Researcher: Our nanobody covers a patch of beta strands and neighbouring loops on a T9SS type A sorting domain-containing protein from Bacteroidales.

The target sequence is: MENQTTTSCFSVFPNPATNNIRIASPVRISKAHIVNTEGQIVKTMIVNDYNLEMNAKNLISGLYILQIYVSSELFIQRIIILN

The starting binder is: QVQLVESGGGLVQPGGSLRLSCAASGFTVSNYNMAWFRQAPGKEREGVSWLLRILSLTTYVDSVKDRFTISRHNANNTVYLQMNMLKPEDTAIYYCAAIDGESTDLRREEFAYWGQGTQVTVSS

The predicted pose of the binder on its target:
Amino acid sequence: MENQTTTSCFSVFPNPATNNIRIASPVRISKAHIVNTEGQIVKTMIVNDYNLEMNAKNLISGLYILQIYVSSELFIQRIIILN
Amino acid sequence: QVQLVESGGGLVQPGGSLRLSCAASGFTVSNYNMAWFRQAPGKEREGVSWLLRILSLTTYVDSVKDRFTISRHNANNTVYLQMNMLKPEDTAIYYCAAIDGESTDLRREEFAYWGQGTQVTVSS
């Protein structure tokens, strides 16, 4: 049975991204990380909001993992940055 | 059939260390997203640490960051949680959990497989 938890509850756009990454969420986001392929956190935002915008302008082109926290719950998404 | 078996819990003094083990059978841990959750008395089960299939990334909730380390030994199909600088608020039953490695929703309610838990008690 497919439900909203197996289909992403978060909307992350644009993907690929060039300048900014927007995250729209049905629940309040507490924190987000952008992580590179070496496992390093390259961006962090601590928030308490349903919508978040992260600056990606200075990130080199490639694959990144977006980690989104809602309290102690985790959601991830692959993102492509083209700069 | 999938099985997760935790071990390594116990009683420890504040500032001490414990290493939890999660031995998996029925699947290969490197193909799954693995996580540790914990539940203190009277509280909801909460995430502690995740080890993702993608890039073998590790991540932690803020309250344990820099004190806990999740790791995986593929040869023995086991996931570990090294817990250092333990505090009384770390007292809980710790659960190992697994979800398909392609999953991107890693909230507690999405995990398919759970161990029975191991008790960690931090008190003087």

Modeller: All structures and binding changes here are computed, not measured. Numbering runs sequentially along each chain, without an antibody scheme. The binder's CDR3 pairs backbone to backbone with target Leu74 and Ile76, while CDR2 lays hydrophobic side chains across the adjoining surface. Each candidate is compared with the baseline, the best design so far.

Researcher: Is phenylalanine in place of Thr59, in CDR2, favourable or unfavourable for binding?

Modeller: Strongly unfavourable, by prediction. Threonine hydrogen-bonds to target Gln67 and Tyr69. Phenylalanine cannot, and may be too bulky, though the candidate has no reliable pose to show this.

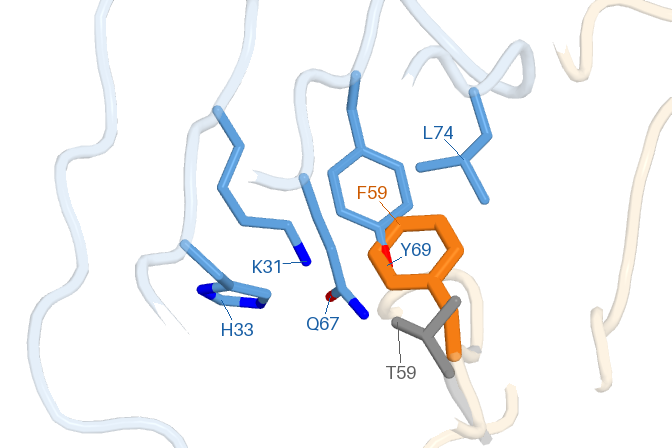
Phenylalanine (orange) in place of Thr59 (gray), overlaid on the baseline pose near target Gln67 and Tyr69 (blue). The close-ups each come from a single predicted structure, whose polar contacts are dashed; only those that persist from model to model count as bonds in the text.

Researcher: Should glutamine in place of Leu52 go into affinity maturation?

Modeller: No; predicted binding falls sharply. This CDR2 leucine rests on target Ile76. The new pose is uncertain, but a polar amide probably suits that greasy contact poorly.

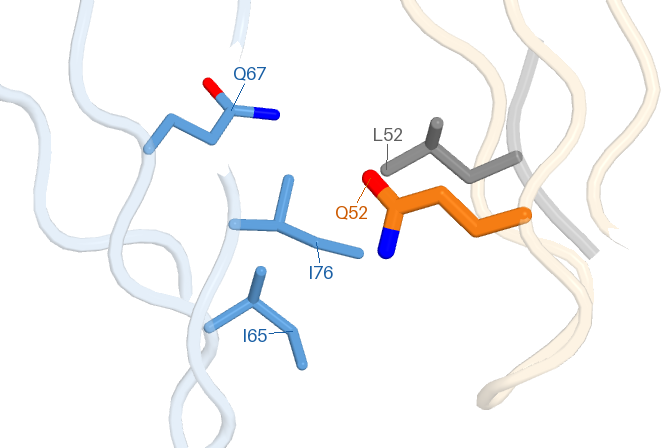
Glutamine in place of Leu52, with target Ile65, Gln67 and Ile76.

Researcher: Quick check on isoleucine in place of Leu106, in CDR3: gain, loss or wash?

Modeller: A large predicted loss. Leucine pairs with the backbone of target Leu74 and nestles against Leu74 and Ile76. No dependable pose emerges. Isoleucine is just as hydrophobic but branches closer to the backbone, so shape may matter.

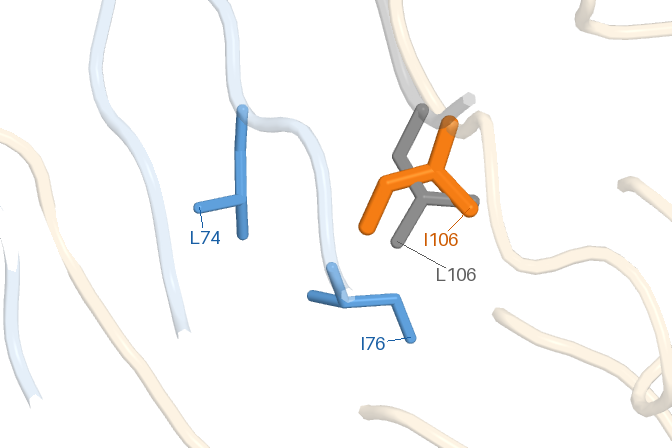
Isoleucine in place of Leu106, with target Leu74 and Ile76.

Researcher: Do threonine in place of Leu55 and lysine in place of Arg107 together hurt binding?

Modeller: Yes, badly, in the prediction. Leu55 in CDR2 touches target Thr37; Arg107 in CDR3 lies against target Glu73 and bonds backbone to backbone with Leu74. With two mutations and no trustworthy pose, neither can be singled out.

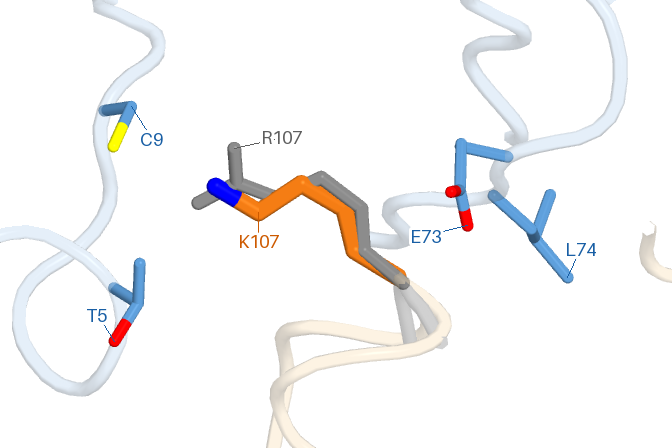
Lysine in place of Arg107, overlaid on the baseline pose near target Glu73 and Leu74.

Researcher: Is asparagine in place of Leu106 favourable or unfavourable?

Modeller: Predicted to be unfavourable. The pose is unresolved, but a short polar side chain presumably cannot reproduce leucine's fit against target Leu74 and Ile76.

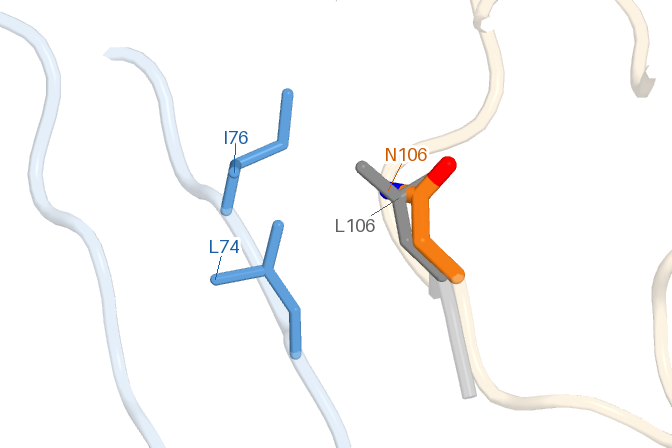
Asparagine in place of Leu106, with target Leu74 and Ile76.

Researcher: Should glutamine in place of Arg107 go forward?

Modeller: No; it is expected to weaken binding. It removes a positive charge beside target Glu73, but without a reliable pose the cause stays open.

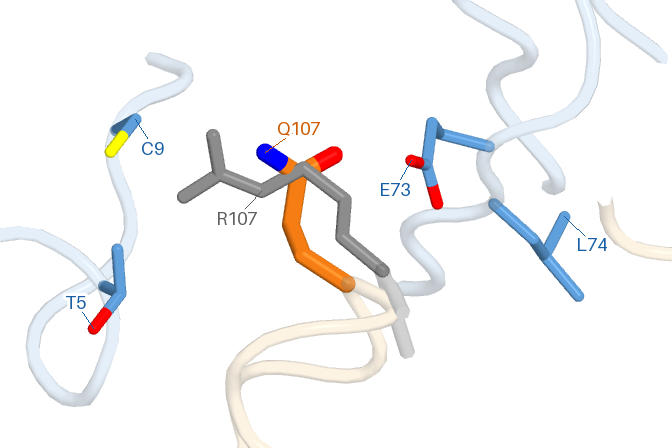
Glutamine in place of Arg107, overlaid on the baseline pose near target Glu73 and Leu74.

Researcher: Tyrosine in place of Asp105, in CDR3: gain, loss or wash?

Modeller: A predicted gain, and the new baseline. Aspartate touches only target Phe75, while tyrosine reaches Phe10 too, and a ring plausibly suits those aromatic neighbours better than a charge. Binder Trp50 adds contacts with target Ser72 and Glu73, although Thr59 lets go of target Gln67 and Arg108 loses its salt bridge to Glu73.

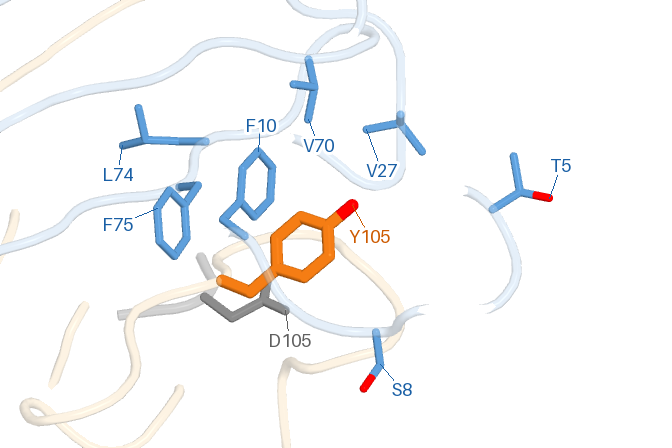
Tyrosine in place of Asp105, with target Phe10, Val70 and Phe75.

Researcher: Does tryptophan in place of Arg107 hurt binding?

Modeller: No, it is predicted to help, and joins Tyr105 in the baseline. Arginine lies against target Glu73 alone. Tryptophan keeps that contact, spreads onto Phe10 and Leu74, and hydrogen-bonds to the Leu74 backbone. The broader coverage seems to outweigh the lost charge.

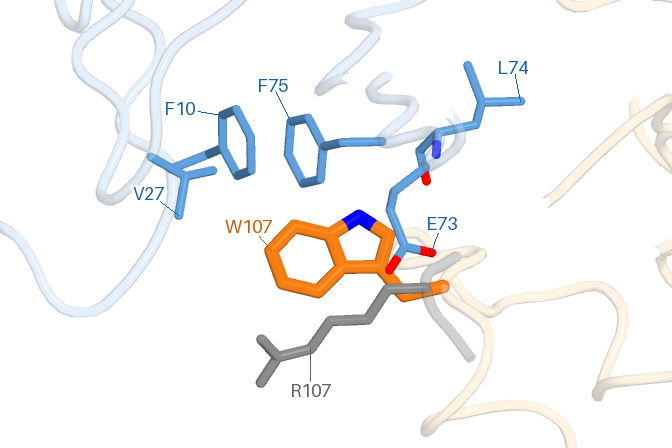
Tryptophan in place of Arg107, with target Phe10, Glu73 and Leu74.

Researcher: Is isoleucine in place of Thr59 favourable or unfavourable?

Modeller: Unfavourable, as modelled. Isoleucine touches target Gln67, Tyr69 and Leu74 but gives up the hydrogen bond to Tyr69. Framework residues Glu46 and Gly47 also lose their bonds to target Ser72. Taken with phenylalanine, this suggests threonine's hydroxyl is worth more than extra hydrophobic bulk.

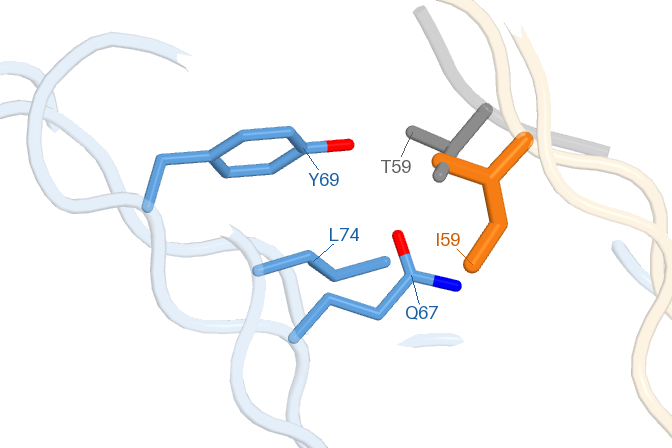
Isoleucine in place of Thr59, with target Gln67, Tyr69 and Leu74.

Researcher: Should methionine in place of Thr104 and isoleucine in place of Tyr105 go into affinity maturation?

Modeller: No; the pair is predicted to undermine binding. Methionine keeps threonine's contacts with target Phe75 and Ile76 and adds Gln77. Isoleucine retains Phe75 but loses tyrosine's packing and backbone hydrogen bond at target Phe10. That may be the cost, though the mutations are not separated.

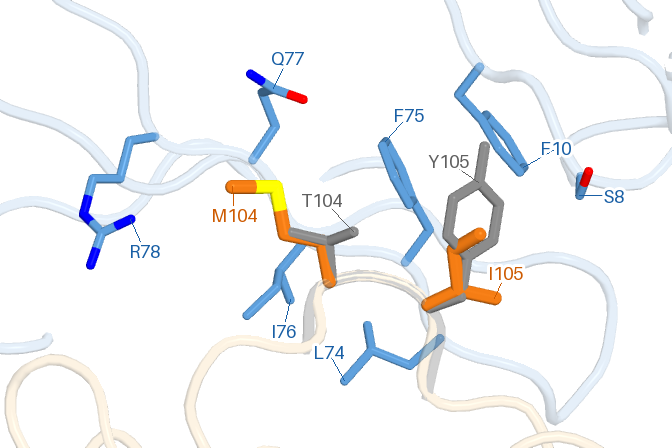
Methionine in place of Thr104 and isoleucine in place of Tyr105, with target Phe10, Phe75, Ile76 and Gln77.

Researcher: Lysine in place of Trp107 plus lysine in place of Glu109: gain, loss or wash?

Modeller: A computed gain, so both enter the baseline. Lys107 keeps only the contact with target Glu73. Lys109 has no lasting contact, but replaces a negative charge near that same glutamate, probably easing repulsion. Binder Tyr105 now touches target Val70 and hydrogen-bonds to Glu73, and Thr59 regains its bond to target Gln67. Neither lysine can take the credit alone.

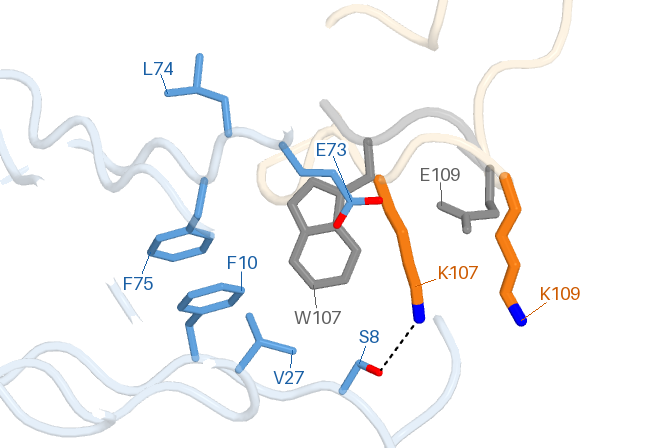
Lysines in place of Trp107 and Glu109, with target Phe10, Glu73 and Leu74.

Researcher: Does asparagine in place of Lys107 hurt binding?

Modeller: Yes, predicted binding drops steeply. Asparagine still touches target Glu73, but binder Tyr105 loses its links to Val70 and Glu73, and Thr59 its bond to Gln67. Since glutamine also fares poorly here, a neutral amide may offer neither lysine's charge nor tryptophan's broad surface.

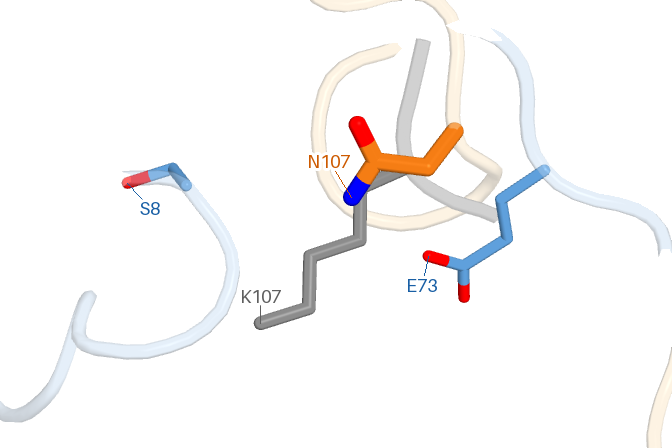
Asparagine in place of Lys107, with target Ser8 and Glu73.

Researcher: Is glutamate in place of Ile54, with arginine in place of Tyr105, favourable or unfavourable?

Modeller: Very unfavourable, by prediction. Ile54 in CDR2 rests on target Ile65 and Arg78, and Tyr105 on Phe10, Val70 and Glu73. Both mutations put charges into partly hydrophobic surroundings, but no credible pose shows whether either or both are responsible.

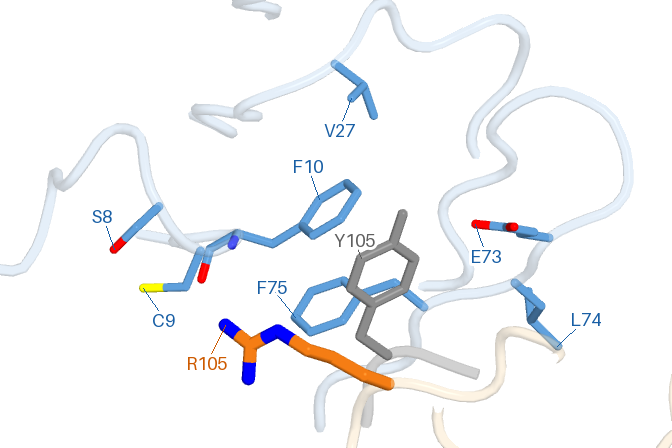
Arginine in place of Tyr105, with target Phe10, Glu73 and Phe75.

Researcher: Should histidine in place of Leu52 go forward?

Modeller: No; it is expected to weaken binding greatly. The pose is uncertain, but as with glutamine, a more polar side chain seems a poor substitute for leucine against target Ile76.

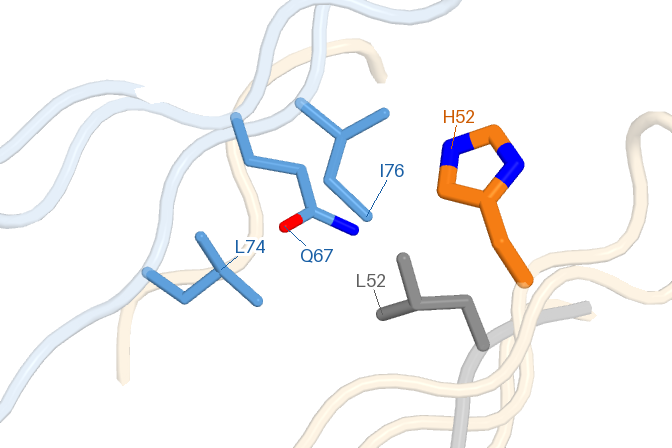
Histidine in place of Leu52, with target Gln67, Leu74 and Ile76.

Researcher: Valine in place of Tyr105 and phenylalanine in place of Leu106: gain, loss or wash?

Modeller: A heavy predicted loss. Phenylalanine keeps leucine's contacts with target Leu74 and Ile76. Valine touches just Phe75, giving up Phe10, Val70 and Glu73, and binder Gly47 loses its backbone bond to target Ser72. Losing the tyrosine is a plausible cause, though phenylalanine's bulk could contribute.

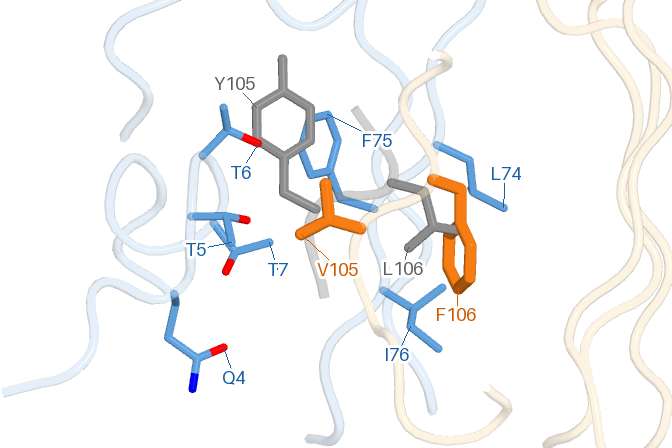
Valine in place of Tyr105 and phenylalanine in place of Leu106, with target Leu74, Phe75 and Ile76.

Researcher: On the current baseline, does isoleucine in place of Leu106 hurt binding?

Modeller: Yes, it is predicted to hurt here too. It keeps the same contacts with target Leu74 and Ile76, while binder Thr59 loses its bond to target Gln67. The contacts explain little; subtle differences in shape may be responsible.

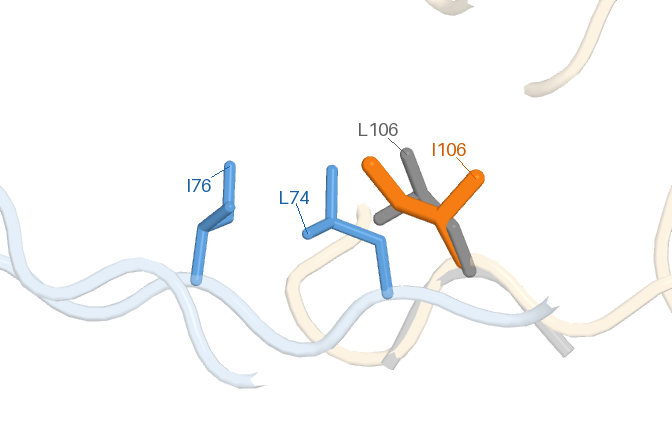
Isoleucine in place of Leu106, beside target Leu74 and Ile76.

Researcher: Is aspartate in place of Arg53, with arginine in place of Lys107, favourable or unfavourable?

Modeller: Strongly unfavourable, as computed. Neither residue at position 53, in CDR2, holds a contact with the target, and arginine touches target Glu73 as lysine does. However, binder Tyr105 slips away from Val70 and Glu73. Either mutation might cause that, and the charge reversal could also affect CDR2 itself.

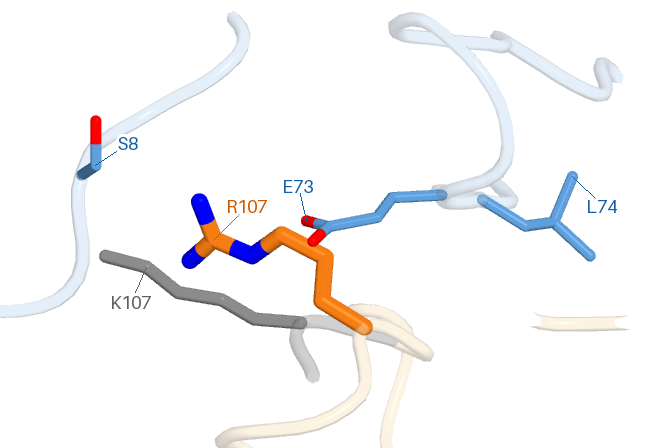
Arginine in place of Lys107, with target Ser8, Glu73 and Leu74.

Researcher: Which design is best overall?

Modeller: The one carrying tyrosine in place of Asp105 and lysines in place of Arg107 and Glu109. It is predicted to bind far better than the start, with a confidently modelled interface.

Its sequence is: QVQLVESGGGLVQPGGSLRLSCAASGFTVSNYNMAWFRQAPGKEREGVSWLLRILSLTTYVDSVKDRFTISRHNANNTVYLQMNMLKPEDTAIYYCAAIDGESTYLKRKEFAYWGQGTQVTVSS

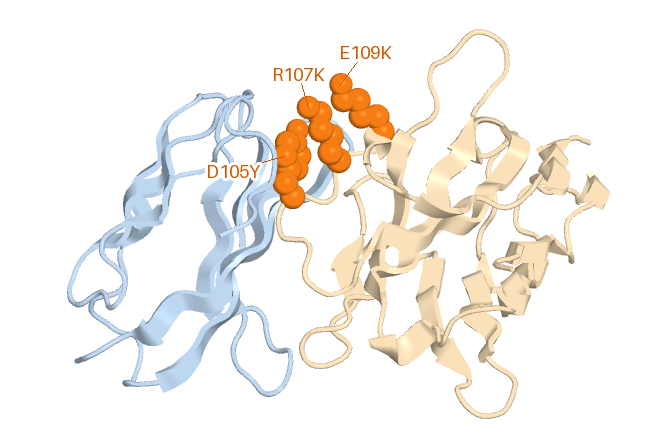
The final complex, with the target pale blue, the binder pale orange and the mutated side chains as orange spheres.

Researcher: What does this target want from a binder?

Modeller: The predictions favour a CDR3 whose backbone pairs with target Leu74 and Ile76, with leucine at binder position 106 and tyrosine at 105 reaching target Phe10, Val70 and Glu73. Near that glutamate, they favour lysines at 107 and 109, judged as a pair; tryptophan also serves at 107.

In CDR2, they favour leucine at 52 against target Ile76 and threonine at 59 bonding to target Gln67 and Tyr69. Binder Ile54 and Leu55 are worth keeping too, though each is changed only alongside another mutation.

They argue against polar replacements at 52, isoleucine or asparagine at 106, neutral amides at 107, and trading the hydroxyl at 59 for hydrophobic bulk. Every candidate that gives up Tyr105 also fares worse, although each carries a second mutation.